Client: Which surface of the target, dihydroorotate dehydrogenase, does this nanobody cover?

The target sequence is: MSKLSLIYVTVANLDEAKKIAKFLVTEKKVACANILPGATSIYHWEGKLEETTECVLIAKTKTSLVDDVITVVKKLHSYSCPCIVSLSIDNGNPDFLAWIEKETIKN

The starting nanobody is: QVQLVESGGGLVQAGGSLRLSCAASGITFSRVTMAWYRQDPGKQRALVARIKSDGSILYDDSVKGRFTISRDNAKNTVHLQMNSLKPEDTAVYYCNAQGWFPSHEYWGQGTQVTVSS

Here is the predicted structure of the unmutated complex.
């Protein structure tokens, strides 16, 4: 069983999130992606507390593809420094985990 | 205050060229992604071309080979060279700046480009 990862991305709006997700799935760089609109993002920037609304894009793929996905998402993303991070999938429904491997490109 | 000021729009015959310019002030220009969007009546703004602070560029398929985006970080300007213009390129064109976070998005007032047949 290949090691698997979630990729967590914050995106400015739903249309951009959909374009990124569709490209990744079509190219089989990820098996699937979820888009969650309406995230409230809170952070400090240049000494000020800022609050805004974003979308969260969560993709499921092989760990071996994570670096390629990061590279592709950076190119497609409108932010100059987007949040793109990965989390290991340690366990899960075996049929679903096998499906992730089946639906992603080799190597 | 952040300001983006477009110039260079106007009326041109099909097959002609225009060069759009956008001057940015009140922003750390070297840290933002600059873009040109277009808006047709009744539609949402659509990306035409984008240039990131590291120099990477993205074009909409309809303008590849005809339009060239460039930026001058020393002058805080972004340009769109529009060659081989078609009547379909007629729209209001907007300069856009996007920083690290969504609250760092800024828009210009727009400049009209009209391409006559």

Consultant: The modelled site spans strands, neighbouring loops and parts of helices. All structures and outcomes here are computed, with no experimental check. Numbering runs sequentially along each chain, without an antibody scheme. Each mutant is built on and compared with the parent, the best design so far.

Client: What does K52T+P102F do, in CDR2 and CDR3?

Consultant: The starting nanobody has no reliable placement, so its contacts are unknown. The pair is predicted to impair binding. The mutant's placement is also uncertain, leaving no structural explanation.

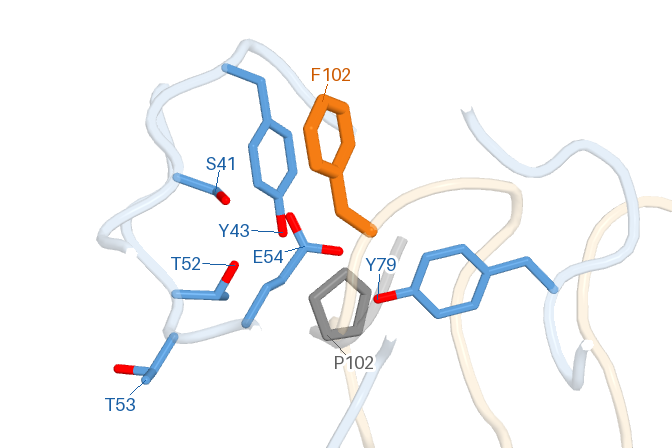
P102F is shown with target S41, Y43, T52, T53, E54 and Y79, with the old side chain gray, the new one orange and target residues blue. Only one of the repeated predictions is pictured each time, with dashes for its possible hydrogen bonds; the discussion ignores those that don't recur across predictions.

Client: And L58A+G99L?

Consultant: Neither L58 in CDR2 nor G99 in CDR3 has known partners. Shrinking one and enlarging the other is predicted to impair binding, and the docking stays unresolved.

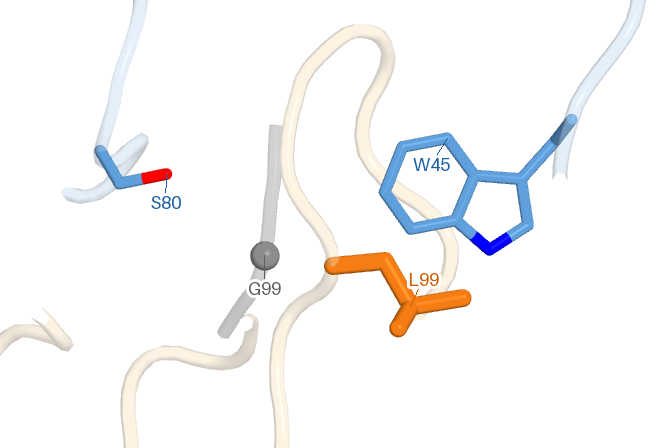
G99L appears with target W45 and S80.

Client: What about P102D+S103T?

Consultant: These CDR3 neighbours also lack assignable contacts. The prediction is impaired binding, with no dependable structure to say why.

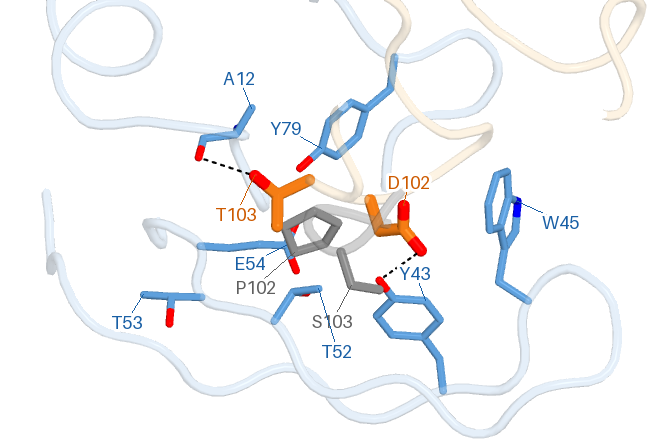
P102D+S103T is drawn near target Y43, T52 and Y79, with the old binder laid onto the new pose.

Client: And S103N alone?

Consultant: It replaces that serine, partners still unknown, with a longer amide. This is predicted to impair binding, and the nanobody remains unsettled.

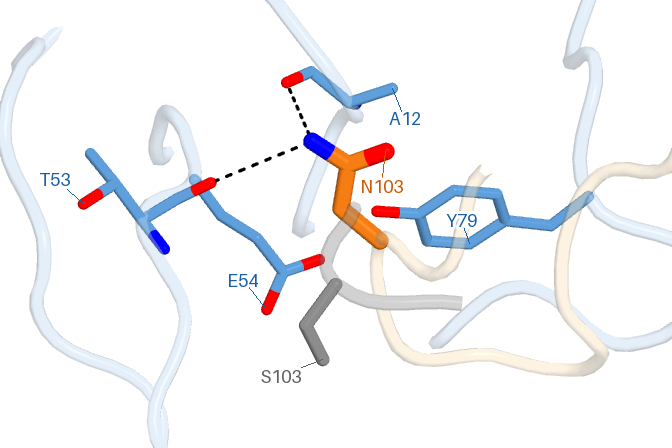
S103N is drawn with target A12, T53, E54 and Y79, with the old binder laid onto the new pose.

Client: How does K52H fare?

Consultant: The CDR2 lysine has no defined contacts. Histidine is predicted to improve binding, and this mutant becomes the parent. A credible pose emerges, with H52 hydrogen-bonding to the backbone of target K74, K75 and H77. A compact, largely neutral ring plausibly suits this lysine-bearing helix end better than another flexible positive charge.

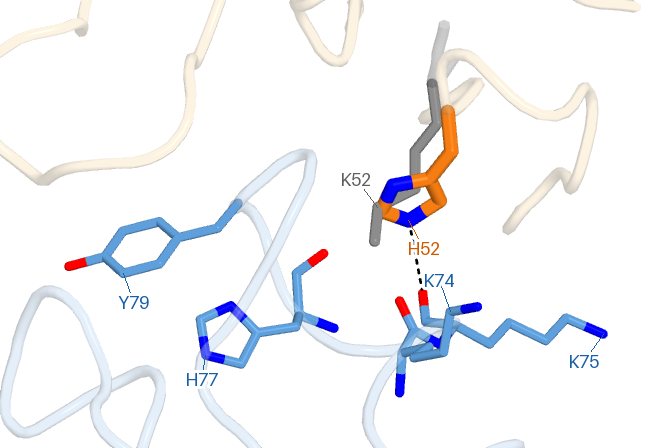
K52H is shown with target K74, K75, H77 and Y79.

Client: What happens with L58I+P102W?

Consultant: In the parent, L58 rests against target L76, and P102 against target T52, E54 and Y79. The swaps are predicted to impair binding severely. The defined pose disappears, perhaps because tryptophan crowds the site, though either swap could be responsible.

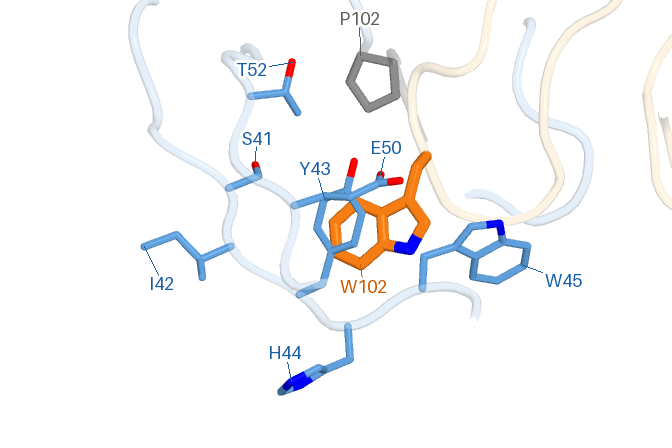
P102W appears near target Y43, W45 and T52, with the mutant laid onto the parent's pose.

Client: What does S103N do on this parent?

Consultant: Here S103 hydrogen-bonds to target Y43 and E50. Asparagine is predicted to improve binding and is kept. It holds the same partners, while binder P102 gains contact with target A12, suggesting a better-seated loop. The same swap loses before K52H, so its value apparently depends on an established pose.

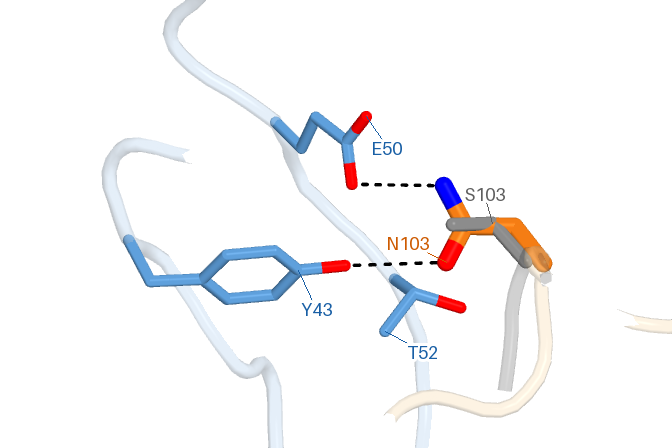
S103N is shown with target Y43, E50 and T52.

Client: And S53T+P102K?

Consultant: Binder S53, in CDR2, has no consistent partner, while P102 lies against target A12, T52, E54 and Y79. Binding is predicted to improve, and both swaps carry forward. The new threonine grazes target S80. K102 still packs against A12 and Y79, hydrogen-bonds to the backbone of target A12 and T53, and bonds to Y79 through its own backbone. Binder N103 loses its bond to target E50. Lysine's hydrogen-bond donors, which proline lacks, may outweigh that loss, but neither swap is isolated.

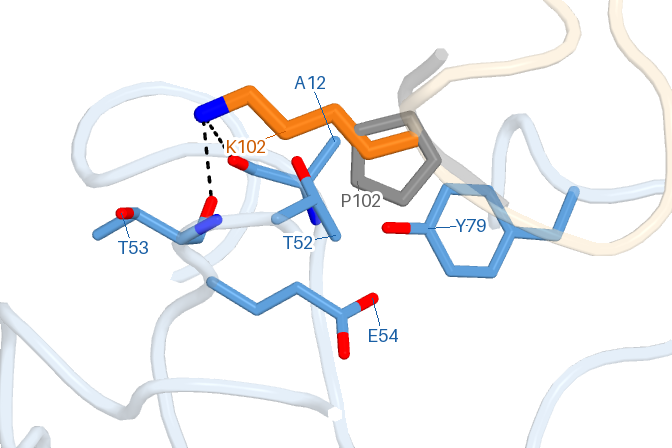
P102K is shown with target A12, T52, T53, E54 and Y79.

Client: What about R31K+H104R?

Consultant: The backbone of R31, in CDR1, bonds to target S80. H104, in CDR3, leans on target W45 and hydrogen-bonds to E50. The pair is predicted to impair binding greatly. K31 keeps its bond, and R104 keeps W45 while forming salt bridges with target E46 and E50. Binder W100 and N103 gain hydrogen bonds, but K102 loses its backbone bond to target Y79, possibly signalling a displaced CDR3.

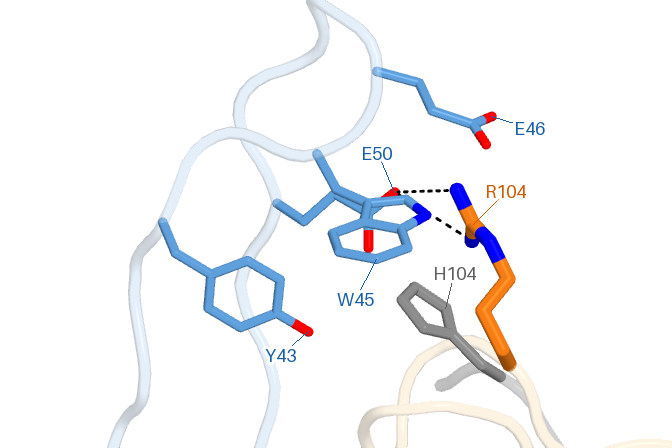
H104R appears with target Y43, W45, E46 and E50.

Client: And V32A+H104R?

Consultant: V32, in CDR1, only brushes target S80, and H104 meets target W45 and E50. Predicted binding is sharply impaired. No trustworthy pose remains, so contacts cannot explain it.

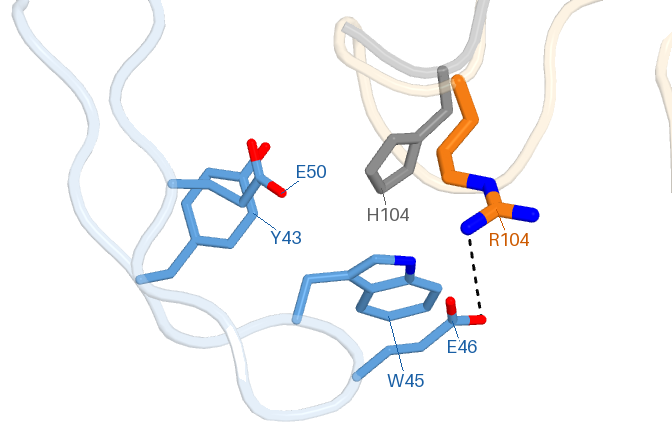
H104R is drawn beside target Y43, W45, E46 and E50.

Client: How about R31I+G99A?

Consultant: Both old residues use their backbones to bond to target S80. This mutant is predicted to impair binding heavily. Yet both bonds survive, I31 adds packing against target W45, and binder H104 gains a hydrogen bond to it. The contacts leave the loss unexplained, though the loop may need glycine's flexibility.

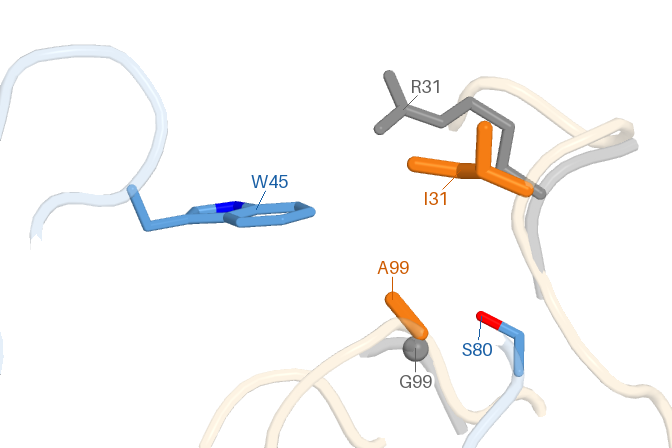
R31I+G99A is shown with target W45 and S80.

Client: What does H104R do by itself?

Consultant: It replaces only the histidine touching target W45 and E50, and is predicted to impair binding strongly. Arginine keeps W45 and forms a salt bridge with E50. Binder W100 again gains a backbone bond to target S80 as K102 loses its own to Y79. In this parent, fitting the longer side chain may cost more than the charge pair returns.

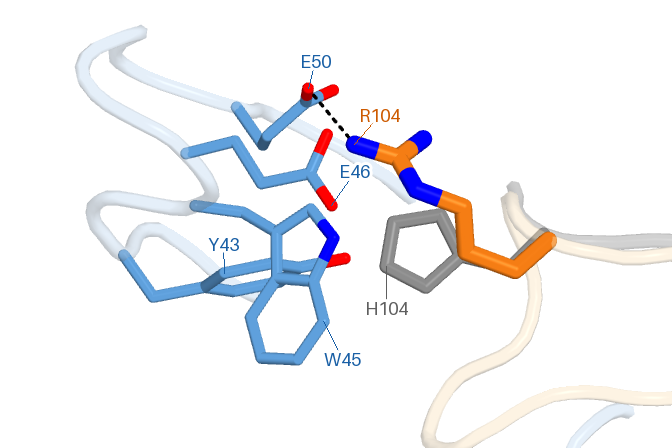
H104R is shown among target Y43, W45, E46 and E50.

Client: And T53L+H104L?

Consultant: Binder T53 skims target S80, while H104 has its W45 and E50 contacts. The leucines are predicted to impair binding. They pack against S80 and W45 respectively, but L104 cannot hydrogen-bond to E50. Although binder N103 picks up that partner, K102 loses its backbone bond to target Y79. Hydrophobic contact seems a poor trade here.

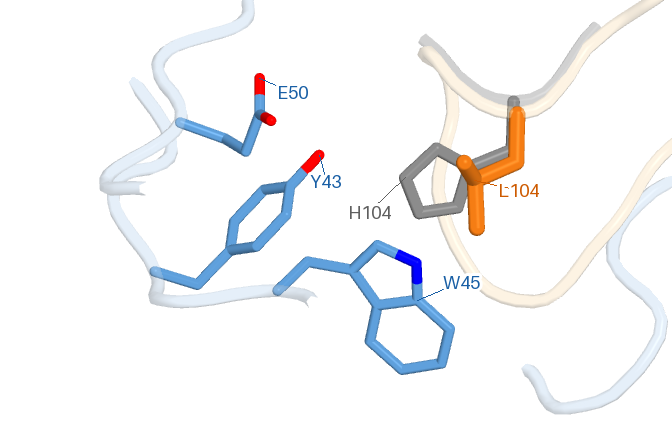
H104L appears with target Y43, W45 and E50.

Client: What about Q98H+W100V, in CDR3?

Consultant: Q98 sits against target S78 and Y79, and W100 against target W45 and C81. A large impairment of binding is predicted. The replacements keep those partners, and binder D54 gains a salt bridge with target K74. Valine probably buries much less surface than tryptophan, though Q98H may contribute.

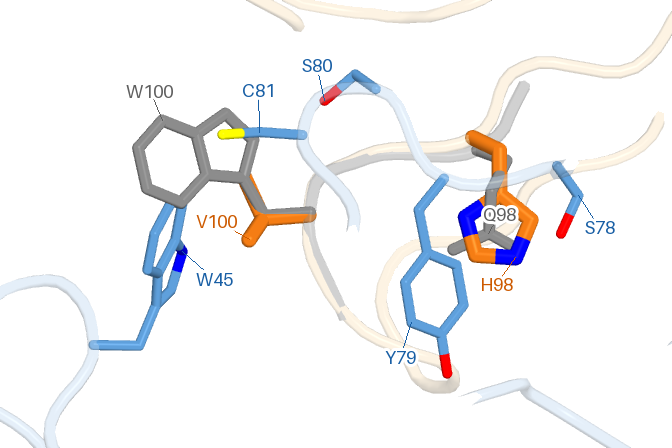
Q98H+W100V is shown with target W45, S78, Y79, S80 and C81.

Client: And W100Y+H104W?

Consultant: Both old rings touch target W45, with W100 also reaching C81 and H104 reaching E50. The exchange is predicted to impair binding markedly, and the placement becomes unreliable. Aromatic character alone seems insufficient.

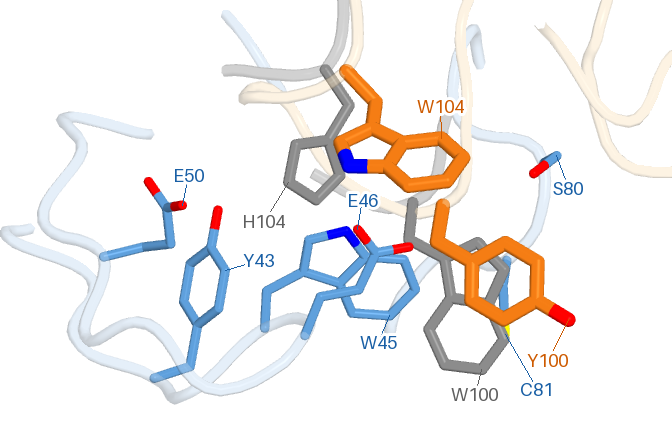
W100Y+H104W appears with target Y43, W45, E46, E50, S80 and C81.

Client: How does K102P+N103D fare?

Consultant: K102 bonds to target A12, T53 and Y79, while N103 lightly contacts target Y43, E50, E51 and T52. These swaps are predicted to impair binding. Proline resumes its earlier packing, D103 bonds to target T52, and binder T33 bonds to the backbone of target S80. Losing lysine's bonds and placing an acid near glutamates could both hurt.

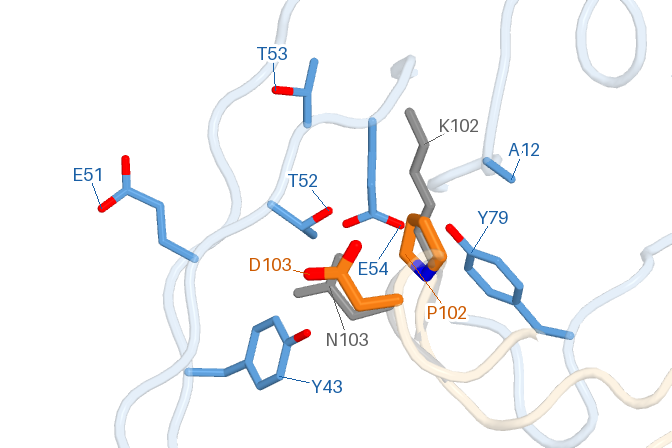
K102P+N103D is drawn with target A12, Y43, E51, T52, T53, E54 and Y79.

Client: And H104R+Y106R?

Consultant: H104 engages target W45 and E50, whereas Y106, also in CDR3, has no lasting contact. Together the swaps are predicted to improve binding, and both stay. R104 packs against target Y43 and W45 and forms a salt bridge with E50. Binder T28 gains a bond to target E46, and T33 engages target S78. Meanwhile, binder R31 and G99 lose their bonds to target S80, and H52 its bond to K75.

Since H104R alone loses on the same parent, Y106R makes the difference in this pairing, despite having no steady target contact. It may reshape the loop or add attraction to the acidic patch.

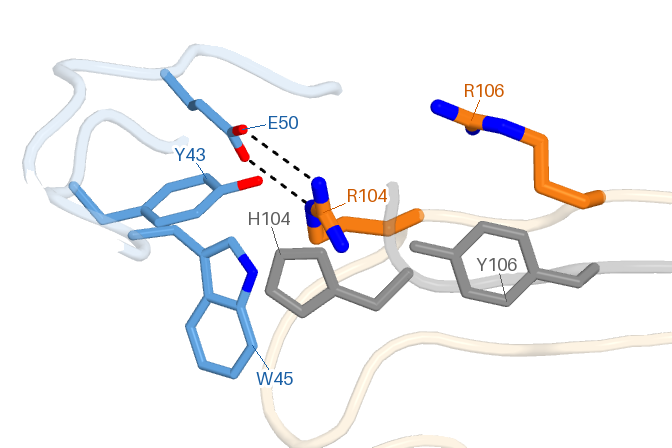
H104R+Y106R is shown with target Y43, W45 and E50.

Client: Which design is best overall?

Consultant: That one, carrying K52H+S53T+P102K+S103N+H104R+Y106R. The combination is predicted to improve binding greatly over the start, with a confidently modelled interface.

Its sequence is: QVQLVESGGGLVQAGGSLRLSCAASGITFSRVTMAWYRQDPGKQRALVARIHTDGSILYDDSVKGRFTISRDNAKNTVHLQMNSLKPEDTAVYYCNAQGWFKNRERWGQGTQVTVSS

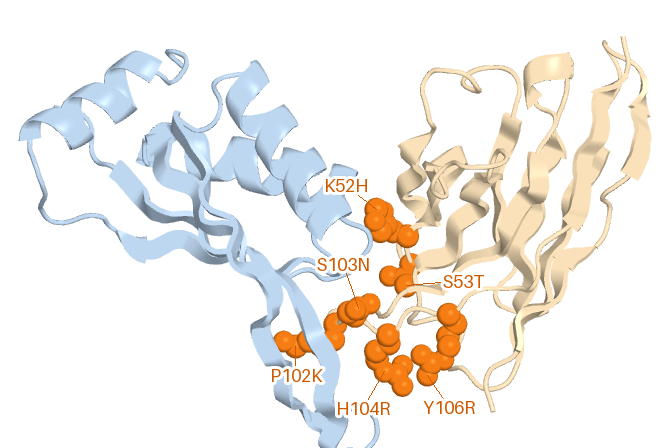
The whole final complex shows the target in pale blue, the binder in pale orange and side chains that differ from the start as orange spheres.

Client: So what does this target want from a binder?

Consultant: The predictions favor polar partners along target L76 to S80, much of it bonded through its backbone. Binder T33, R50, H52 and T53 supply these, with Q98 packing alongside. Target Y43, W45 and C81 take broad nonpolar contact from binder W100 and F101.

Positive side chains suit the nearby acids: in the final model, K102 pairs with target E54 and R104 with target E50, though R104 is favored only alongside R106. The neutral amide of N103 now bonds to the backbone of target A12 and T53.

The predictions discourage shrinking binder W100, putting aromatics at 102, or putting acids at 102 or 103, although those warnings all come from paired swaps. They also warn against counting on an added salt bridge without checking how the rest of CDR3 responds.